# Antibody substitutions against a YhbY family RNA-binding protein

The target was a YhbY family RNA-binding protein from the DPANN group.

Target sequence: MNLFAAKFQIGKQGVTDGVINSLNNAMKSHRQVRVSVLKSATRNREELKKIAENLKNKIKYKTSCRVIGYTIILIKTK

Starting antibody Fv (heavy chain H: and light chain L:, each numbered sequentially): VH: QVQLQQSGAELAKPGASVNLSCKASGYTLSITYVHWVKQRPGQGLEWIGYIIPGFDVTSYNQQFKDKATLTADKSSSTAYMQLSRLTYEDSSVYYCARVDIPVEDDGNVEVVWGTGTTVTVSS VL: DVLMTQIPLSLPVSLGDQASISCRSSQNLVNSDGENALEWYLQKPGQSPKLLIYKASERYSGVPDRFSGSGSGTDFTLKISRVEAEDLGVYYCFQDLKDPDTFGSGTKLEIK

Structure prediction before any mutation:
Amino acid sequence: MNLFAAKFQIGKQGVTDGVINSLNNAMKSHRQVRVSVLKSATRNREELKKIAENLKNKIKYKTSCRVIGYTIILIKTK
Amino acid sequence: QVQLQQSGAELAKPGASVNLSCKASGYTLSITYVHWVKQRPGQGLEWIGYIIPGFDVTSYNQQFKDKATLTADKSSSTAYMQLSRLTYEDSSVYYCARVDIPVEDDGNVEVVWGTGTTVTVSS
Amino acid sequence: DVLMTQIPLSLPVSLGDQASISCRSSQNLVNSDGENALEWYLQKPGQSPKLLIYKASERYSGVPDRFSGSGSGTDFTLKISRVEAEDLGVYYCFQDLKDPDTFGSGTKLEIK
């Protein structure tokens, strides 16, 4: 029952093309991905929201996106 | 064992619609799915679909896409399934199941099934 | 759709027997993390289904250790080392890797 998701991390290098390619690859076989934003990237809530919007806009799948704690959750909508 | 409260039995005529409800609360800092499952008398389980209320996402088995509509009311923590254009083949027990997945500790997943709602379609 | 085939459809046993139930999927159920998206449920007579096993081999909280799951990819097995009366009912495998999610046909564990 959709118990598990692909997991990723974002550190001090931020949102790279490598991260985007990895997310796109994972979403071929996962309905949900989780991206943990490490302390080295930010603990600022506004920066966290900007990172989440950046990920949502750059991945090739349409998703619903929420930030829960310091984790960005992306779920395919179709 | 704890079970989700589901709405009471429905008796309907062919061509009618019914609305089923499932009281399903989520936890803070978790992802909550509400699944719906059909079981005909003496038969196996059929997956209908799910809704993720916090994300406004639904997913349907294509066999049920024109039959079932899944919604949720976050303020009452209630998930709904409407069954439309009822036929005798829709007579079944319908279960909901809540899946709560803590974002930071997905090893503490919780799966809770509802009590089931019997729908009987009869002329 | 992923077809989930269970064998046998009916499994008569005596209490204390070992029981073994097979589930085969028409597609590989290994995700990109190497985990099997396969679950086992038990539905006792007159009850709602209950989760027994997830990730093919992980016991859900409160499930006795006489239940064990094994297998990977397309072939999966549920074993009960010593059947007790409370274990009787219908067992379903379930996949949630590929849309739509699908149940197996069920295996009825009953007293012979």

All structures and changes in binding described here were predicted by a computational model, and none was measured.

## Trial 1: L:D99Q

L:D99, in CDR-L3, formed a salt bridge with target R31. With glutamine in its place, predicted affinity was essentially unchanged, and the starting design was retained. The neutral amide still rested against R31. The charge may have been dispensable because L:D101 also paired with that arginine.

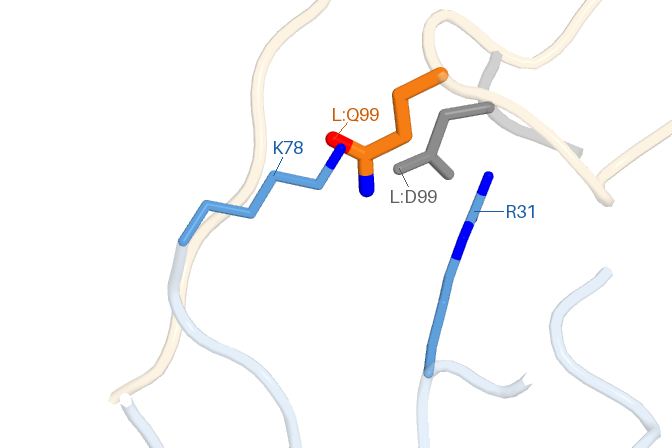
L:D99Q with target R31 and K78; in the close-ups, the old side chain is gray, the new one orange and the target's residues blue. In every panel, a dashed line is a polar contact in that particular model; some don't hold up in repeat predictions, and the text doesn't count them.

## Trial 2: H:V57D and L:D101S

H:V57, in CDR-H2, lay against target I75, while L:D101, in CDR-L3, paired with target R31. The double substitution scored below the starting design and was dropped. H:D57 hydrogen-bonded to target S64, L:S101 made no lasting contact, and H:G54 and H:F55 lost their backbone hydrogen bonds to the target. A carboxylate beside a hydrophobic patch may have unsettled CDR-H2, although the two substitutions were not separated.

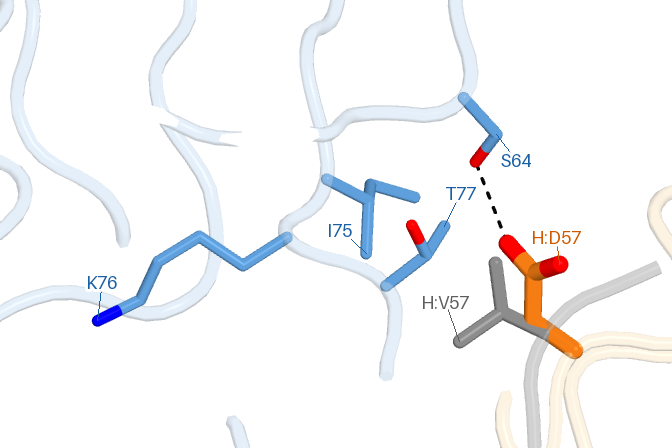
H:V57D with target S64, I75, K76 and T77.

## Trial 3: L:D99S

Serine replaced L:D99, a salt-bridge partner of target R31. The predicted effect was neutral, and the aspartate stayed. The short serine only grazed R31, again suggesting that this bridge contributed little.

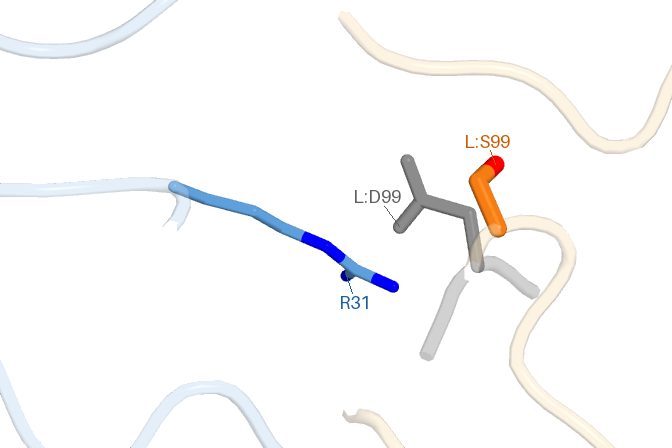
L:D99S with target R31.

## Trial 4: L:N31L and L:Y54W

L:N31, in CDR-L1, touched target H30, and the framework residue L:Y54 touched target L3. The pair scored level with the starting design and was not kept. The leucine met target F4 instead of H30, while the tryptophan maintained the contact with L3. Contacts were exchanged or preserved, apparently without net benefit.

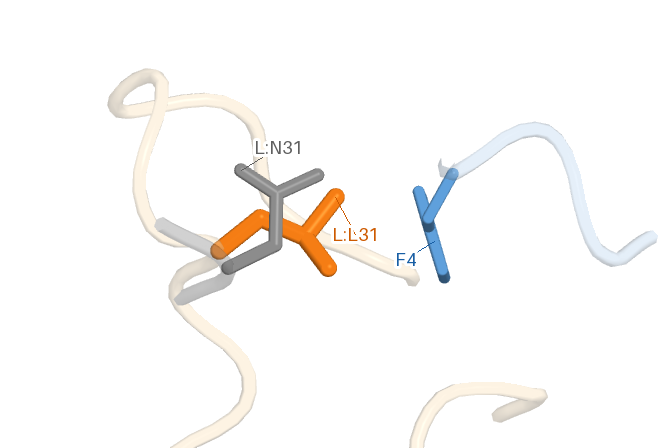
L:N31L with target F4, with the old binder superimposed on the new pose.

## Trial 5: L:P100V

L:P100, in CDR-L3, had no persistent contact with the target. Valine left predicted affinity about where it was, so the proline remained. The valine made no steady contact either. L:D101 lost its salt bridge to target R31 as H:Y50 gained a hydrogen bond to it, perhaps an even trade.

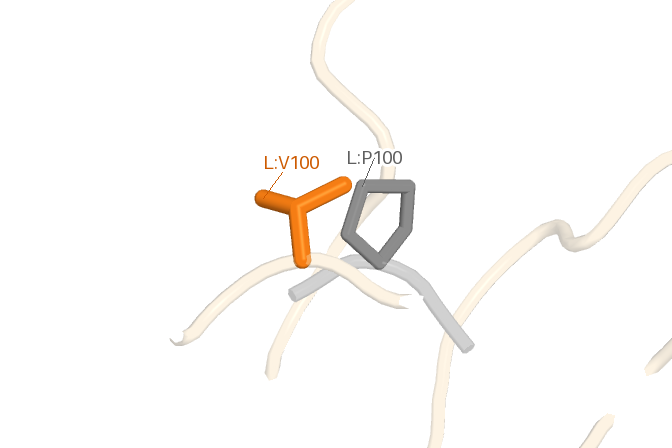
L:P100V, with no target residue near enough to be drawn.

## Trial 6: H:G54A

H:G54, in CDR-H2, hydrogen-bonded through its backbone to target R66. The alanine variant was expected to bind about equally well and was not adopted. The bond survived, as a backbone interaction can when the loop has room for an added methyl group.

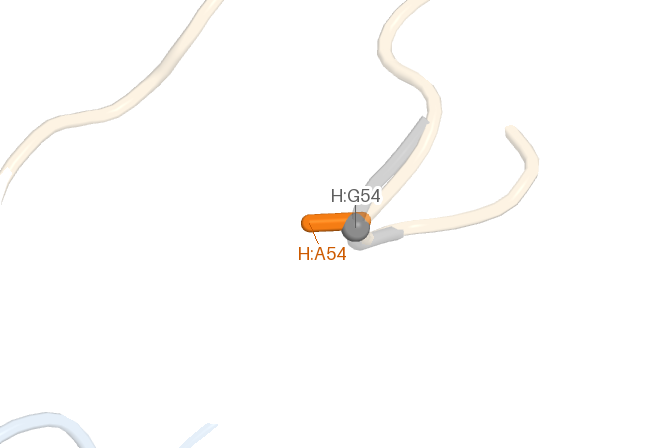
H:G54A, with no target residue within drawing range.

## Trial 7: H:V103I

H:V103, in CDR-H3, sat against target I68, T71 and I73. Isoleucine had no appreciable predicted effect, and valine was retained. Of those partners the longer side chain kept only I68, while its backbone gained a hydrogen bond to target R34. The extra carbon seemed to reposition the residue without improving its fit.

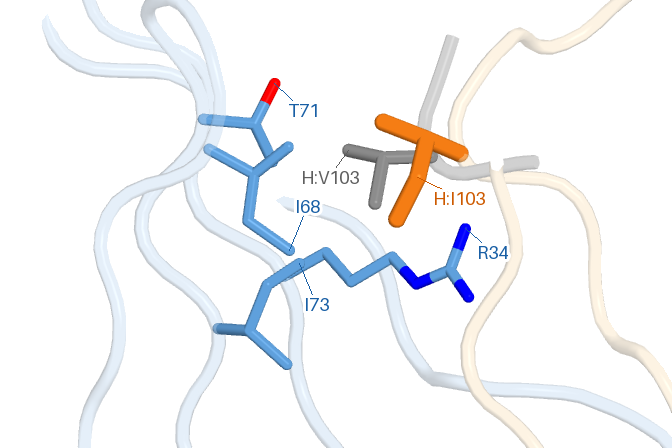
H:V103I with target R34, I68, T71 and I73.

## Trial 8: H:I52A

H:I52, in CDR-H2, packed against target I75. With alanine, predicted affinity was higher, and this variant became the best design so far.

The alanine hardly reached I75, but H:Y33 now did. H:Y50 also gained contact with target R31, and H:V57 with target T77, although some packing around target M1 was lost. Removing a branched side chain probably let its neighbors settle against the target, so a residue that makes a contact can still be in the way.

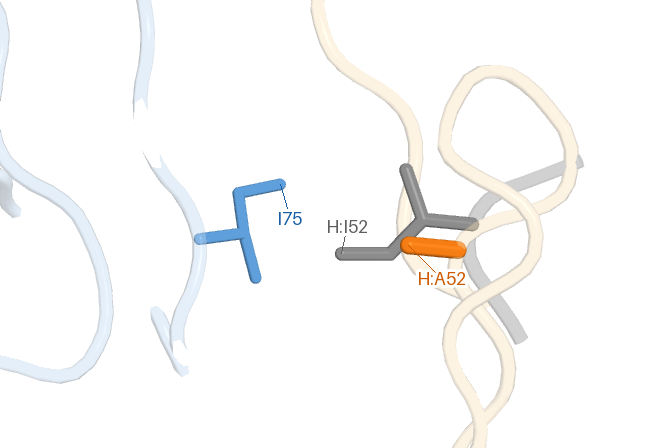
H:I52A with target I75.

## Trial 9: L:E39M and L:D101W

L:E39, in CDR-L1, hydrogen-bonded to the backbone of target M1 and touched target L3; L:D101 paired with target R31. The predicted effect of replacing both was negative, and the pair was discarded. Methionine contacted M1 and L3, and tryptophan spread across target M1, N2 and R31. Both polar interactions disappeared, however, and H:Y33 and H:Y50 lost their packing against N2. The added hydrophobic bulk probably could not compensate, though neither substitution could be singled out.

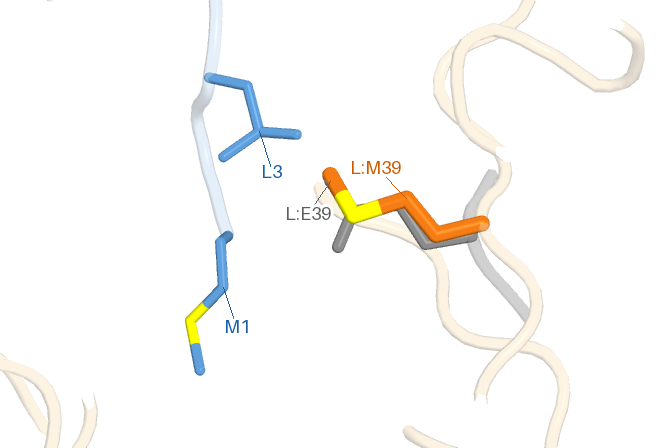
L:E39M with target M1 and L3.

## Trial 10: H:Y33R

H:Y33, in CDR-H1, touched target N2 and I75 and hydrogen-bonded to target Q32. The arginine variant was expected to be a weaker binder and was set aside. Arginine hydrogen-bonded to both N2 and Q32 but no longer packed on I75, and H:Y50 lost contact with N2 and target R31. Even new salt bridges from H:D105 to target K7 and R34 did not offset the change. An aromatic ring likely suited this partly hydrophobic site better than a flexible cation.

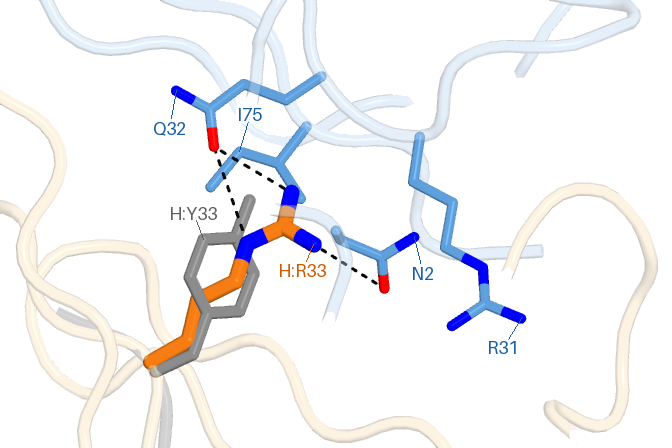
H:Y33R with target N2, R31, Q32 and I75.

## Trial 11: H:F55E and L:D99E

H:F55, in CDR-H2, covered target S64, R66, I73 and I75, with a backbone hydrogen bond to S64. L:D99 paired with target R31. Predicted affinity was much lower with the two glutamates, and neither was kept.

L:E99 preserved the bridge to R31. H:E55 formed one with R66 but lost the I73 contact and the backbone bond, while H:G54 and H:D56 lost their own bonds to R66. Given the earlier tolerance at L:99, the loss of the phenyl ring was the likelier cause, although it was not tested alone.

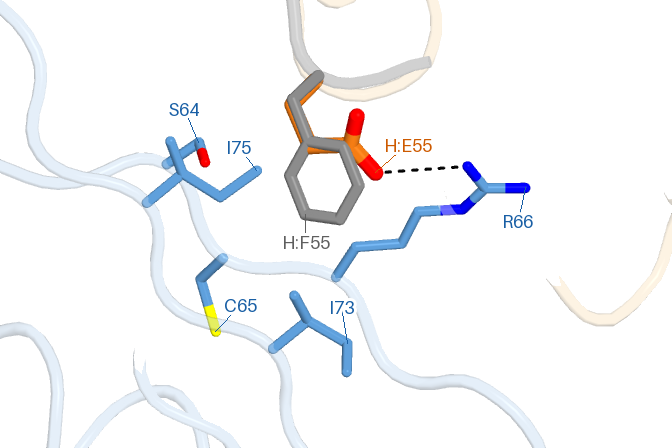
H:F55E with target S64, C65, R66, I73 and I75.

## Trial 12: H:F55Y and H:V57S

H:F55 lay across target S64, R66, I73 and I75, and nearby H:V57 touched target I75 and T77. This pair scored far below the best design so far and was rejected. Tyrosine kept the contacts of phenylalanine, while serine left I75 and hydrogen-bonded to the backbone of target K76. The salt bridge from H:D56 to R66 broke, and H:K74 came close to that like-charged arginine. Greater polarity may have disturbed the loop's seating, but the contacts did not reveal which substitution mattered more.

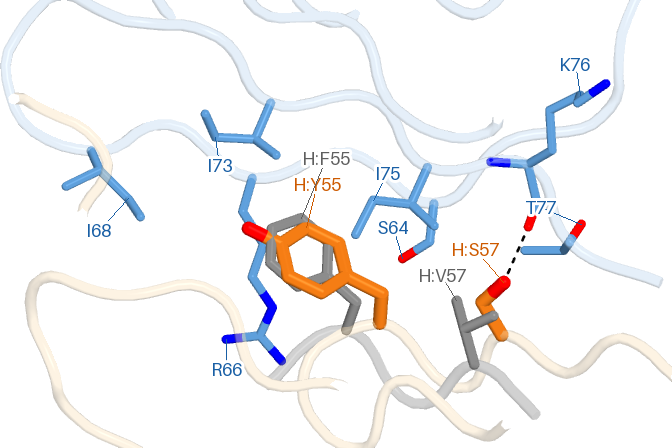
H:F55Y and H:V57S with target S64, R66, I68, I73, I75, K76 and T77.

## Trial 13: H:E104D

H:E104, in CDR-H3, had no stable partner on the target. Shortening it to aspartate made no real difference to predicted affinity, and glutamate stayed. The aspartate found no partner either, leaving both charge and contacts as they were.

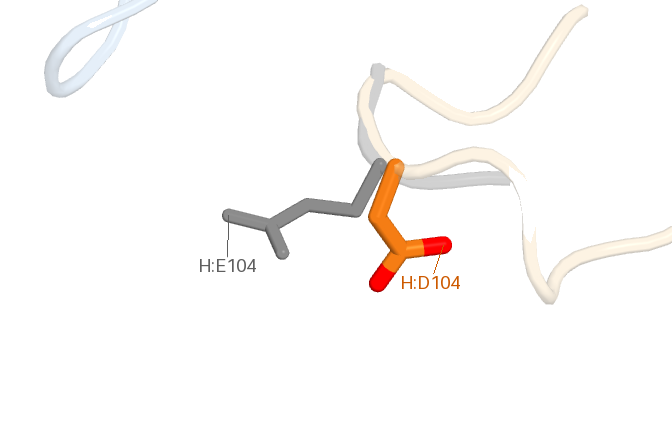
H:E104D, with no target residue close enough to appear.

## Trial 14: H:Y50S and H:V103W

H:Y50, in CDR-H2, touched target N2 and R31. H:V103 contacted target I68, T71 and I73 and now had a backbone hydrogen bond to target R34. Together the substitutions had a strongly negative predicted effect and were not carried forward. Serine lost touch with the target, tryptophan retained only I68, and H:D56 lost its bridge to target R66. A gap at one site, crowding at the other, or both could have been responsible.

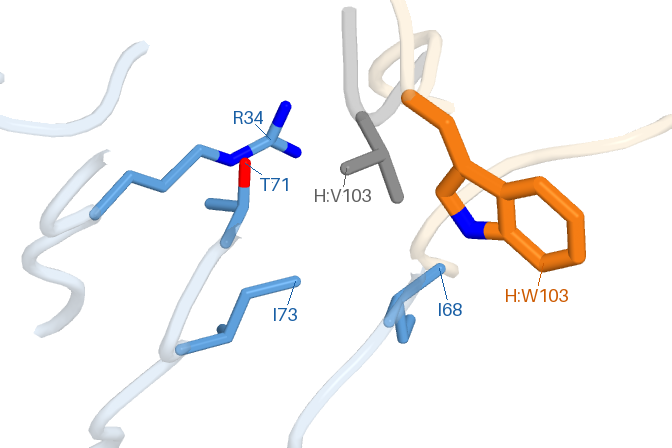
H:V103W with target R34, I68, T71 and I73.

## Trial 15: H:E104S and L:D99S

H:E104 lacked a steady target contact, whereas L:D99 paired with target R31. The variant with two serines scored above the best design so far and took its place.

H:S104 remained unpartnered, and L:S99 merely brushed R31. Elsewhere, H:D105 took over from H:D106 in pairing with target K7, and the backbone of L:D96 gained a hydrogen bond to R31. Removing an unpaired charge may have helped the acidic CDR-H3 settle. The neutral result for L:D99S in trial 3 pointed toward H:E104S, but it came from an earlier background and could not settle the credit.

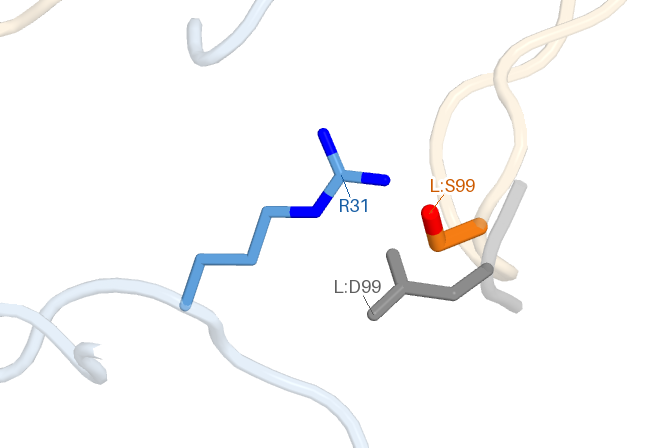
L:D99S with target R31.

## Trial 16: L:E39I

L:E39 hydrogen-bonded to the backbone of target M1 and lay against target L3. With isoleucine, the antibody was expected to be a much weaker binder, so glutamate was retained. Isoleucine still touched L3 but could not form the hydrogen bond. L:Y54 also lost contact with L3, and L:D96 lost its bond to target R31. Together with trial 9, this suggested that the carboxylate anchored the target's N-terminus in a way nonpolar side chains could not.

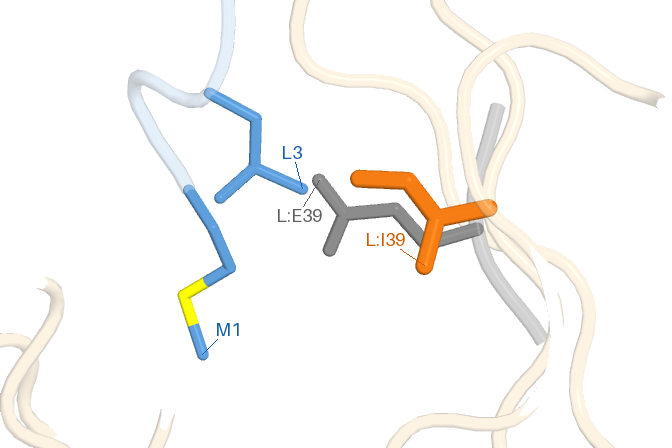
L:E39I with target M1 and L3.

## Trial 17: H:I31Y and H:V109P

H:I31, in CDR-H1, touched target I73, and H:V109, in CDR-H3, touched target L3. The predicted effect was positive, and both substitutions entered the best design so far.

Tyrosine reached target I68, which H:V103 no longer contacted, and proline packed against both L3 and target F4. H:P102 also gained contact with F4, and H:H35 hydrogen-bonded to the backbone of target M1. Proline may have steadied CDR-H3 while tyrosine covered nonpolar surface, but their contributions were not separated.

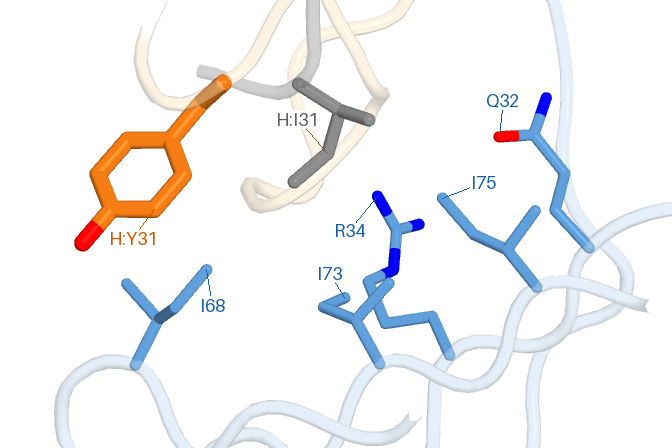
H:I31Y with target Q32, R34, I68, I73 and I75.

## Trial 18: H:P102V

H:P102, in CDR-H3, rested against target F4, A5 and Q32. The valine variant scored about the same and was not adopted. It gave up that packing but made a backbone hydrogen bond to target R34, while H:V103 regained target I68. These changes may have roughly canceled.

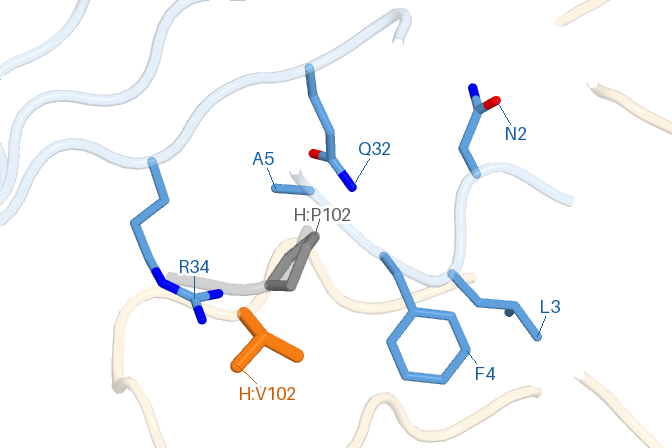
H:P102V with target N2, L3, F4, A5, Q32 and R34.

## The resulting design

The best design overall came from trial 17 and carried H:I31Y, H:I52A, H:E104S, H:V109P and L:D99S. Its predicted affinity was much higher than that of the starting antibody, and its interface was modeled with confidence.

Final sequence: VH: QVQLQQSGAELAKPGASVNLSCKASGYTLSYTYVHWVKQRPGQGLEWIGYIAPGFDVTSYNQQFKDKATLTADKSSSTAYMQLSRLTYEDSSVYYCARVDIPVSDDGNPEVVWGTGTTVTVSS VL: DVLMTQIPLSLPVSLGDQASISCRSSQNLVNSDGENALEWYLQKPGQSPKLLIYKASERYSGVPDRFSGSGSGTDFTLKISRVEAEDLGVYYCFQDLKSPDTFGSGTKLEIK

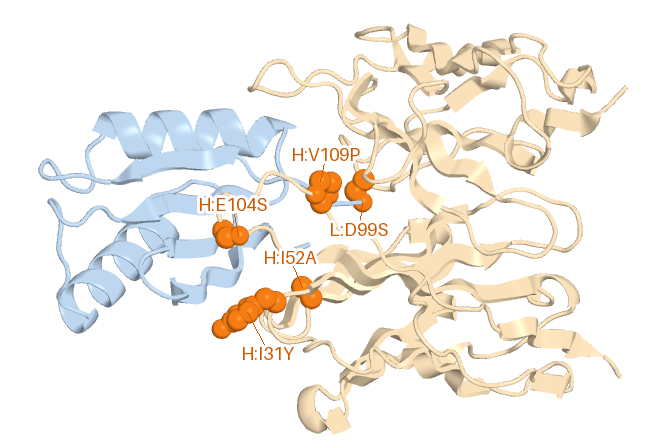
The whole final complex, with the target in pale blue, the binder in pale orange and side chains differing from the start as orange spheres.

## What this target wants from a binder

At the target's N-terminus, the predictions favored polar anchors within a nonpolar surround. L:E39, L:D96 and H:H35 hydrogen-bonded to the backbone of target M1, while H:W113, L:Y41 and L:F94 packed around that residue. H:P109 and L:Y54 covered target L3 and F4. Of the anchors only L:E39 was varied, and both designs with a nonpolar replacement scored lower.

On the target's strands, around I68, I73 and I75, the predictions favored aromatic or compact hydrophobic side chains: H:Y31, H:Y33, H:F55, H:V57 and H:V103, with a small alanine at H:52 apparently making room. H:Y50 added packing against target N2. Arginine at H:33 was unfavorable, as were the pairs that made H:55 or H:57 more polar or combined a small H:50 with a bulky H:103.

The better-scoring designs kept acids opposite the target's basic residues, with H:D56 at R66, H:D105 at K7 and, in the final model, R34, and L:D101 at R31. They did not need an acid at L:99 or H:104, where serines served. Overall, the predictions argued against giving up a backbone anchor for hydrophobic contact, or hydrophobic packing for an extra salt bridge or hydrogen bond.